# Design review: a minibinder for a bacterial rhodanese domain-containing protein

The target was a bacterial rhodanese domain-containing protein, and the sequence used may represent only one of its domains.

Target sequence: MLSREWPLPFFKGMRMKKKNYLQMLLMVLASLVIGLGSNYFSRKPLPLFREMPAAAPAVSVSGFSEADVDFVRQFSADPGIVLLDARTVENFEHGHIPGAASLPISRFDEFFPHLQERLRAARMLIVYCSGWTCPDSHELALRLFQKGLKVLFLYKGGMEDWLEKGNAVEK

Starting binder, 64 residues: DEEEEEELKQNMLAYYELYKFLVKKYGKEKANQAAVEFYKELVKKFPKKFKKEIKEFILFLINQ

The site combined the target's N-terminal loop and helix, roughly L8 to G35, with a surface farther along the chain that included F71, F75, R123 and F153. All structures and binding effects here were computed, and they would need experiments to confirm them.

Each candidate added mutations to the incumbent, the best binder so far, and was compared with it. The first incumbent was the starting design, which could not be placed reliably on the target.

## K55R

With K55R in place, predicted binding was weaker than for the incumbent. The mutation preserved a positive charge in binder helix 3, but neither version docked convincingly, so no contact explained the loss.

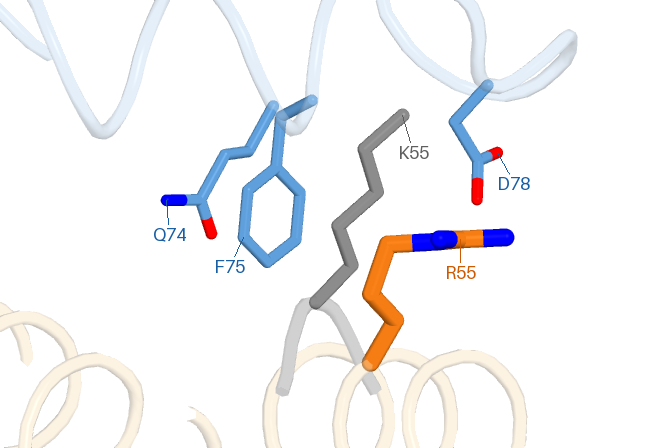
K55R near target Q74, F75 and D78, with the old side chain gray, the new one orange and target residues blue. Each close-up shows one of several predicted models, with close polar atoms joined by dashes; the text counts only contacts that most of the models share.

## Y39I, F50M and E56D

Carrying Y39I, F50M and E56D, the binder was impaired in predicted binding. Helices 2 and 3 lost aromatic rings and an acid was shortened, while the placement stayed uncertain.

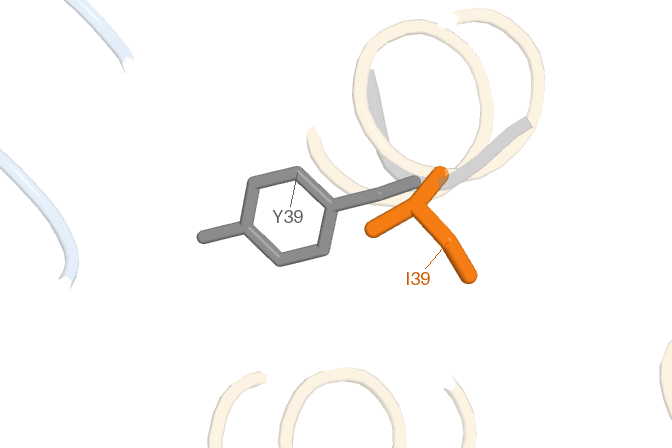
Y39I, with the old binder laid onto the new pose and no target residue close enough to draw.

## E17D, K40F and K45R

Should E17D, K40F and K45R be adopted, the prediction ran, the target would be held more weakly. K40F exchanged a helix 2 charge for a ring and the others were conservative, but no dependable interface emerged.

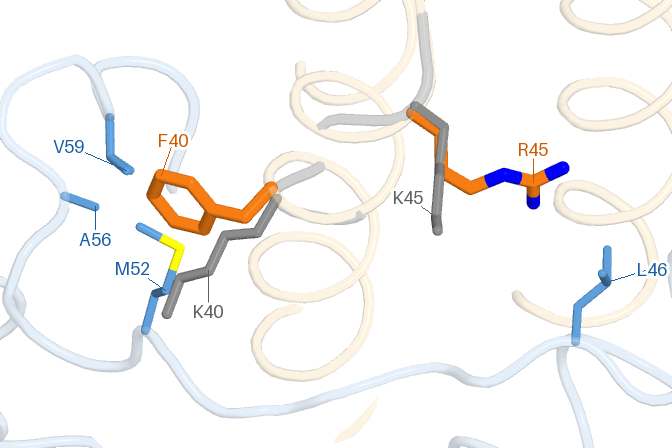
K40F and K45R near target L46, M52, A56 and V59, with the old binder laid onto the new pose.

## K9D, Q10Y and E17Q

For the K9D, Q10Y and E17Q variant, the modelled interface bound worse. Reversing a charge, adding a ring and neutralizing an acid in helix 1 left the docking unresolved.

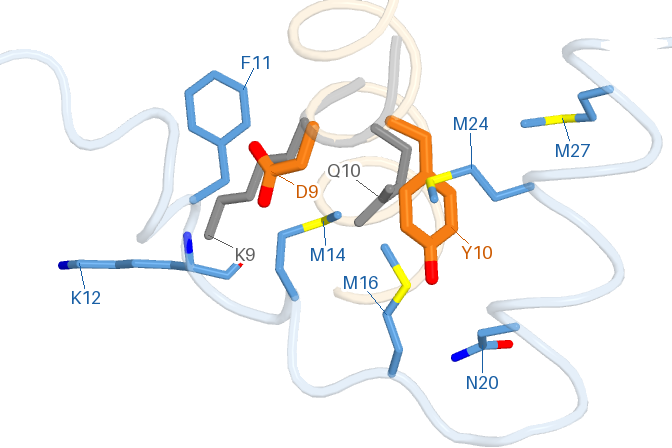
Q10Y and K9D near target F11, K12, M14 and M24, with the old binder laid onto the new pose.

## E7Y, K45M and K55Y

With E7Y, K45M and K55Y in place, computed binding was weaker. Each helix traded a charge for a more hydrophobic side chain, without settling the binder on the target.

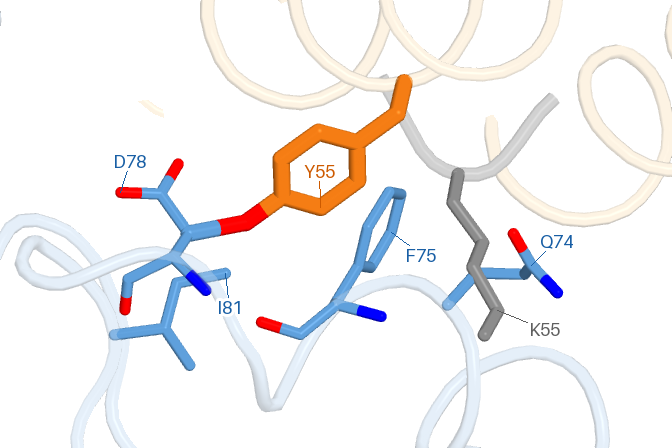
K55Y near target Q74, F75, D78 and I81.

## K55E

Carrying K55E, the binder lost predicted affinity and still lacked a trustworthy placement. Arginine had also fared worse here, so charge alone could not explain the preference for lysine.

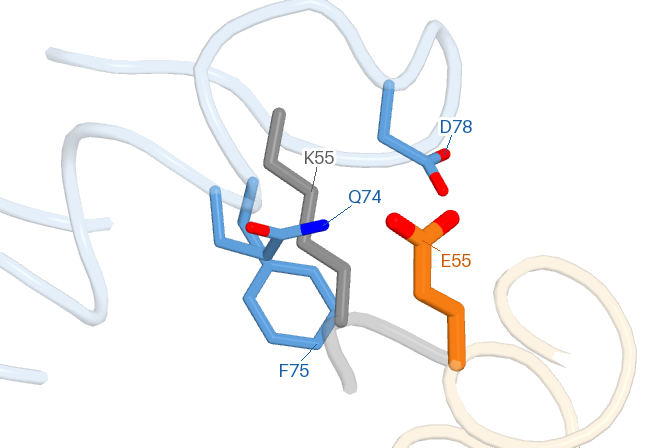
K55E near target Q74, F75 and D78.

## L8F

Should L8F be adopted, the prediction ran, the target would be held more tightly. It became the incumbent and gave the first credible pose. Binder F8, in helix 1, made no persistent target contact, so the benefit was presumably indirect, perhaps through packing within the binder.

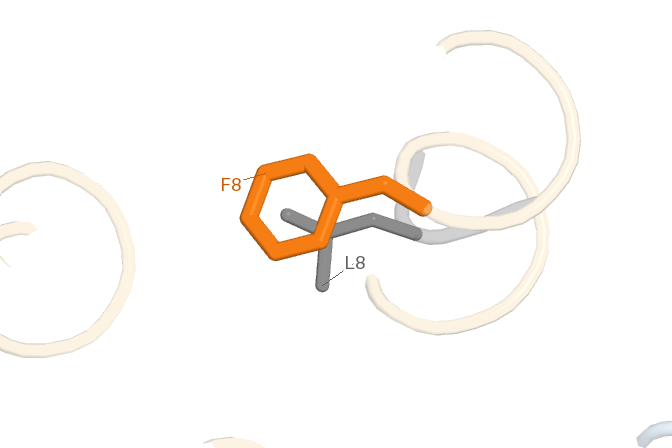
L8F, with the old binder laid onto the new pose and no target residue close enough to draw.

## A14V, E56N and I58A

For the A14V, E56N and I58A variant, the modelled interface bound far worse, and the pose became unreliable. Binder A14 had rested against target M24, E56 had formed a salt bridge with target R123, and I58 had packed against target F75. Crowding, lost charge or lost hydrophobic bulk could each have contributed.

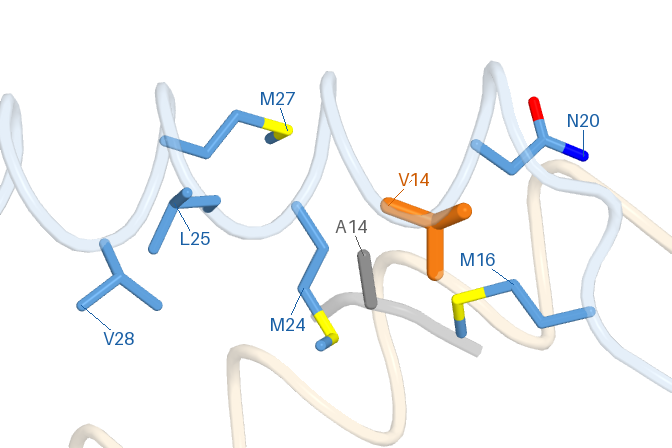
A14V near target N20, M24, L25 and V28.

## E7F

With E7F in place, predicted binding was far weaker, and the docking lost its definition. Binder E7, in helix 1, had made no lasting target contact, leaving the drop unexplained.

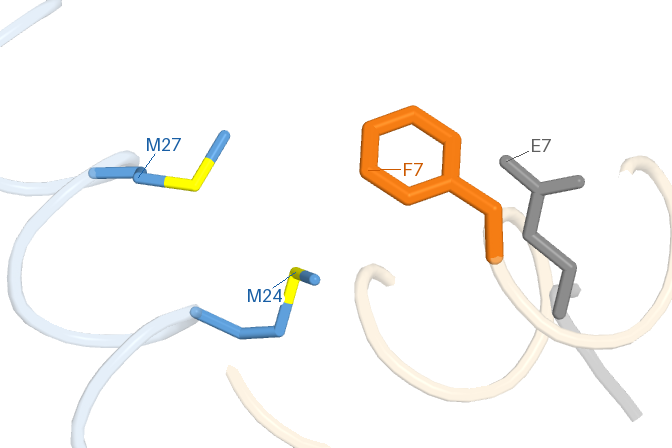
E7F near target M24 and M27.

## F38Y

Carrying F38Y, the binder was severely impaired in predicted binding and had no dependable pose. Binder F38, in helix 2, had not steadily touched the target. The added hydroxyl may have disturbed a hydrophobic environment.

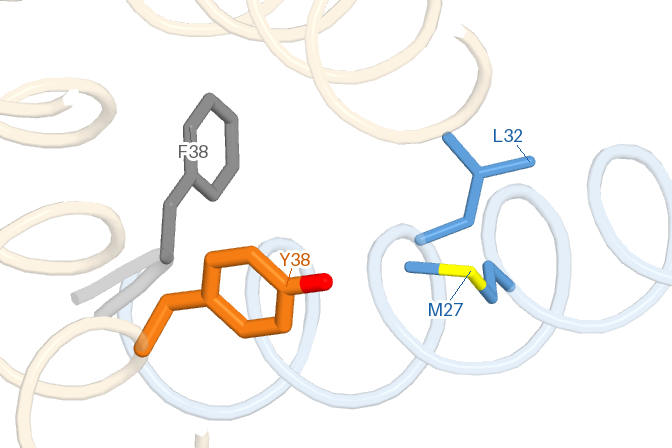
F38Y near target M27 and L32.

## E37H, E41D and E53K

Should E37H, E41D and E53K be adopted, the prediction ran, the target would be held far more weakly. The pose became uncertain, although binder E53 had only grazed target W6 and the other two had no steady contacts. Together the mutations made the binder less negative, but the contacts offered no explanation.

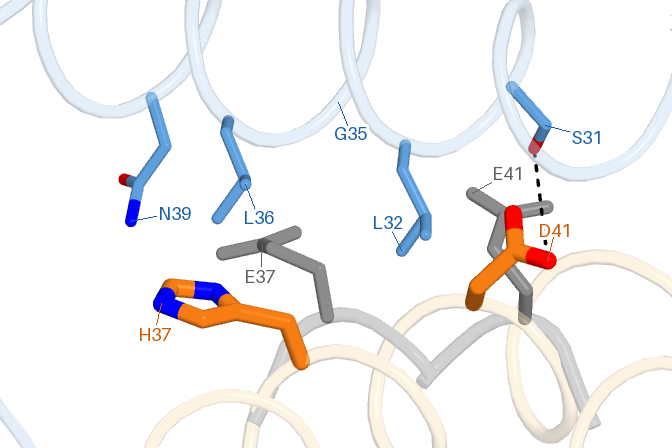
E37H and E41D near target S31, L32, G35, L36 and N39.

## K30R, Y39L and L59K

For the K30R, Y39L and L59K variant, the modelled interface bound far worse and could no longer be defined. Binder K30 had no regular partner, but Y39 had packed against target F71, Q74 and F75, and L59 against target F75, I81, R123 and M124. Removing a ring and putting a charge into this largely hydrophobic patch were both plausible causes.

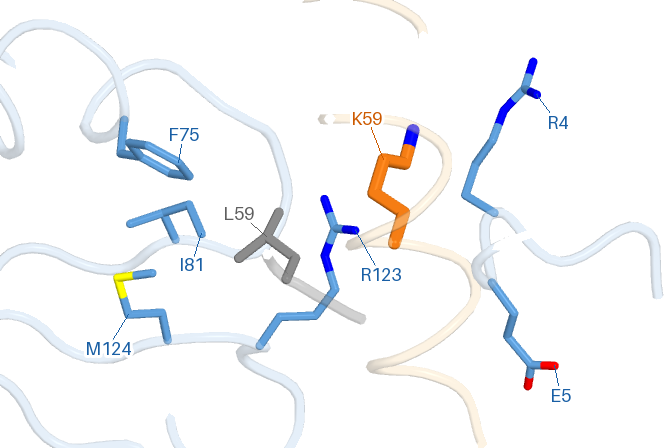
L59K near target F75, I81, R123 and M124, with the variant laid onto the earlier design's pose.

## N63M

With N63M in place, computed binding was far weaker, with no reliable pose. Binder N63, late in helix 3, had lain against target R123 and hydrogen-bonded to its backbone. Methionine lacks the amide for that bond, which probably accounted for the loss.

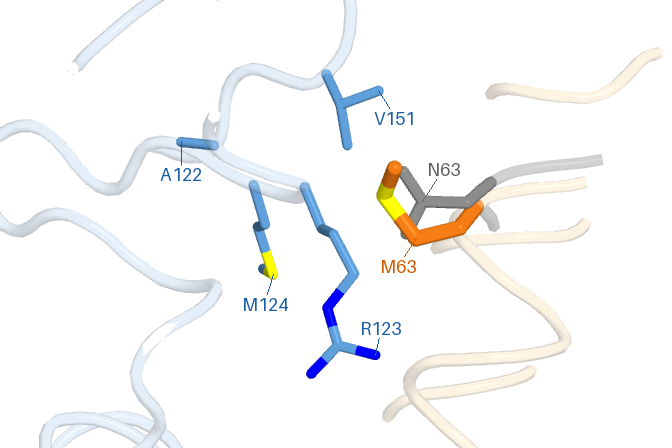
N63M near target A122, R123, M124 and V151.

## E6W, K40H and F57L

Carrying E6W, K40H and F57L, the binder was greatly impaired in predicted binding and docked ambiguously. Binder K40 had formed a salt bridge with target D68, which a mostly neutral histidine would poorly replace. Binder F57 had packed against target W6, while E6 had no stable contact. The effects could not be separated.

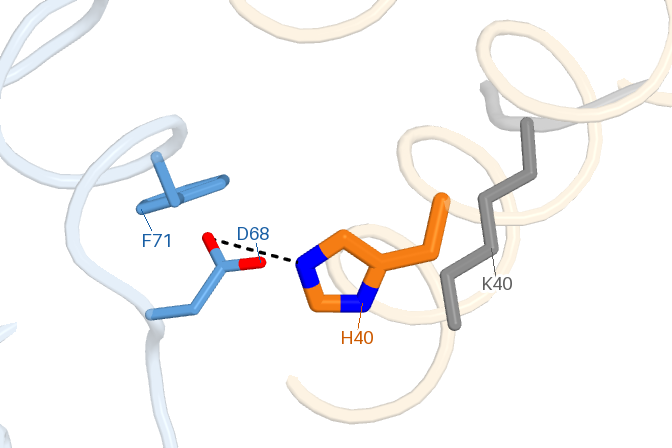
K40H near target D68 and F71.

## L13K, E17D and I58F

Should L13K, E17D and I58F be adopted, the prediction ran, the target would be held far more tightly. All three were carried forward.

Binder I58 had touched only target F75, whereas F58 reached target F71, F75, M124 and F153, suggesting that the ring filled this aromatic patch better. Binder K13 kept leucine's packing against target F11, M14 and M16, presumably through its aliphatic stem, while the shorter D17 only brushed target Y21, where E17 had packed.

Elsewhere, binder Q10 gained a hydrogen bond to the target R15 backbone, and binder F38 and K51 met target V28 and Q74, respectively. I58F offered the clearest rationale but was never tested alone.

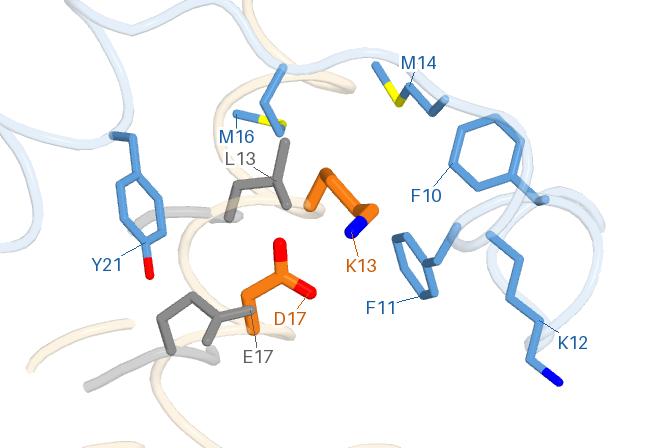
L13K and E17D near target F11, M14, M16 and Y21.

## D17Y, E37R and K45H

For the D17Y, E37R and K45H variant, the modelled interface bound about the same, and the incumbent stayed. Binder positions 17 and 37 lost their faint contacts with target Y21 and S31, and position 45 remained uninvolved. The pose shifted: binder M12 gained packing against target F10, for example, while binder Q10 lost its bond to the target R15 backbone. Gains and losses may have cancelled.

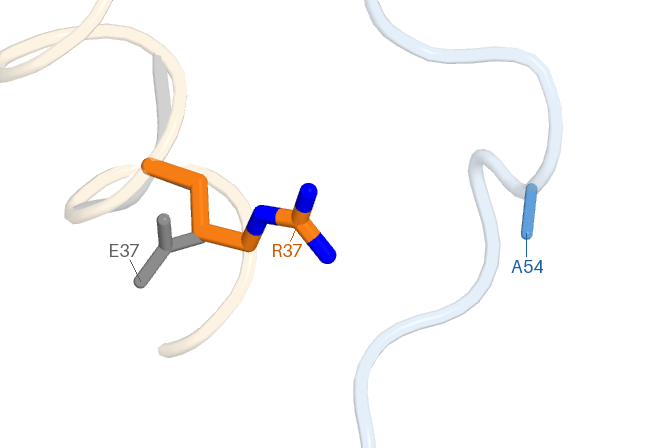
E37R near target A54, with the old binder laid onto the new pose.

## E7F, E29Q and E37Y

With E7F, E29Q and E37Y in place, predicted binding was stronger, and this candidate became the incumbent. Binder F7 now packed against target M24. Where E37 had skimmed target S31, Y37 hydrogen-bonded to its backbone and lay against target S31, L32 and G35, using both ring and hydroxyl. Binder Q29 kept a backbone hydrogen bond to target S65.

Binder D17 also gained a hydrogen bond to target Y21, while Q10 lost its bond to target R15. No single mutation could be credited. E7F alone had been strongly unfavorable in an earlier incumbent, so its effect apparently depended on context.

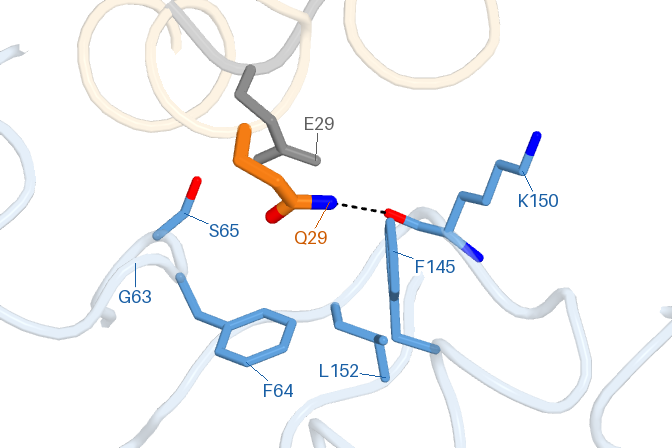
E29Q near target G63, F64, S65 and K150.

## Q10E, K30R and Y39F

Carrying Q10E, K30R and Y39F, the binder was severely impaired in predicted binding, and its pose shifted. Binder F39 retained the packing against target F71, Q74 and F75 but lost tyrosine's hydrogen bond to Q74. Binder K51 and K55 also lost contacts with that glutamine. Binder E10 kept target M24 and added M16, while position 30 stayed uninvolved. Disruption around target Q74 was a plausible, unisolated cause.

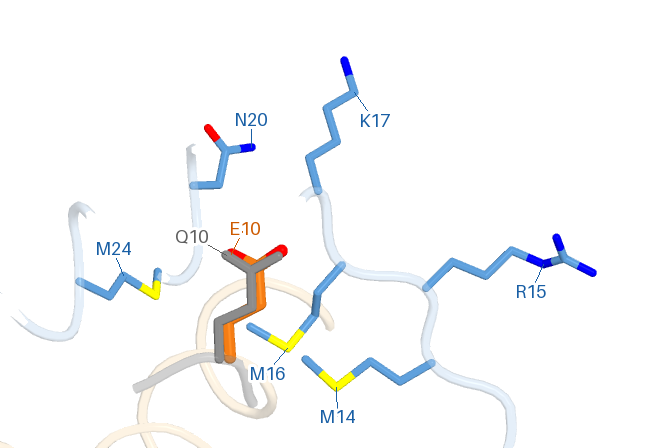
Q10E near target M14, R15, M16 and M24.

## The final design and what the target wants

The best design combined E7F, L8F, L13K, E17D, E29Q, E37Y and I58F. It had a confidently modelled interface and far better predicted binding than the start.

Final sequence: DEEEEEFFKQNMKAYYDLYKFLVKKYGKQKANQAAVYFYKELVKKFPKKFKKEIKEFFLFLINQ

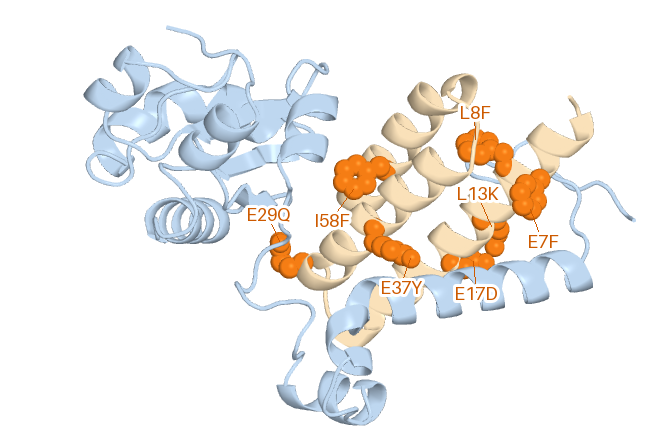
The final complex, with the target pale blue, the binder pale orange and side chains that differ from the start as orange spheres.

The predictions favored hydrophobic binder side chains at V36, F58, L59 and I62, covering the patch around target F71, F75, M124 and F153. Around it they favored matched polar groups: binder K40, K55 and E56 formed salt bridges with target D68, D78 and R123, respectively, the binder Y39 hydroxyl bonded to target Q74, and the binder N63 amide to the target R123 backbone.

Against the target's N-terminal region, the favored design placed rings at binder 7 and 37, a long side chain at 13, small alanine at 14 and a hydrogen-bonding aspartate at 17. Phenylalanine at binder 8 appeared to help indirectly.

The clearest mutations to avoid, each tested alone, were N63M, F38Y and, before a pose emerged, K55R and K55E. Grouped mutations also argued, less directly, against shrinking binder 58, charging 59, replacing Y39 or removing the charges at 40 and 56.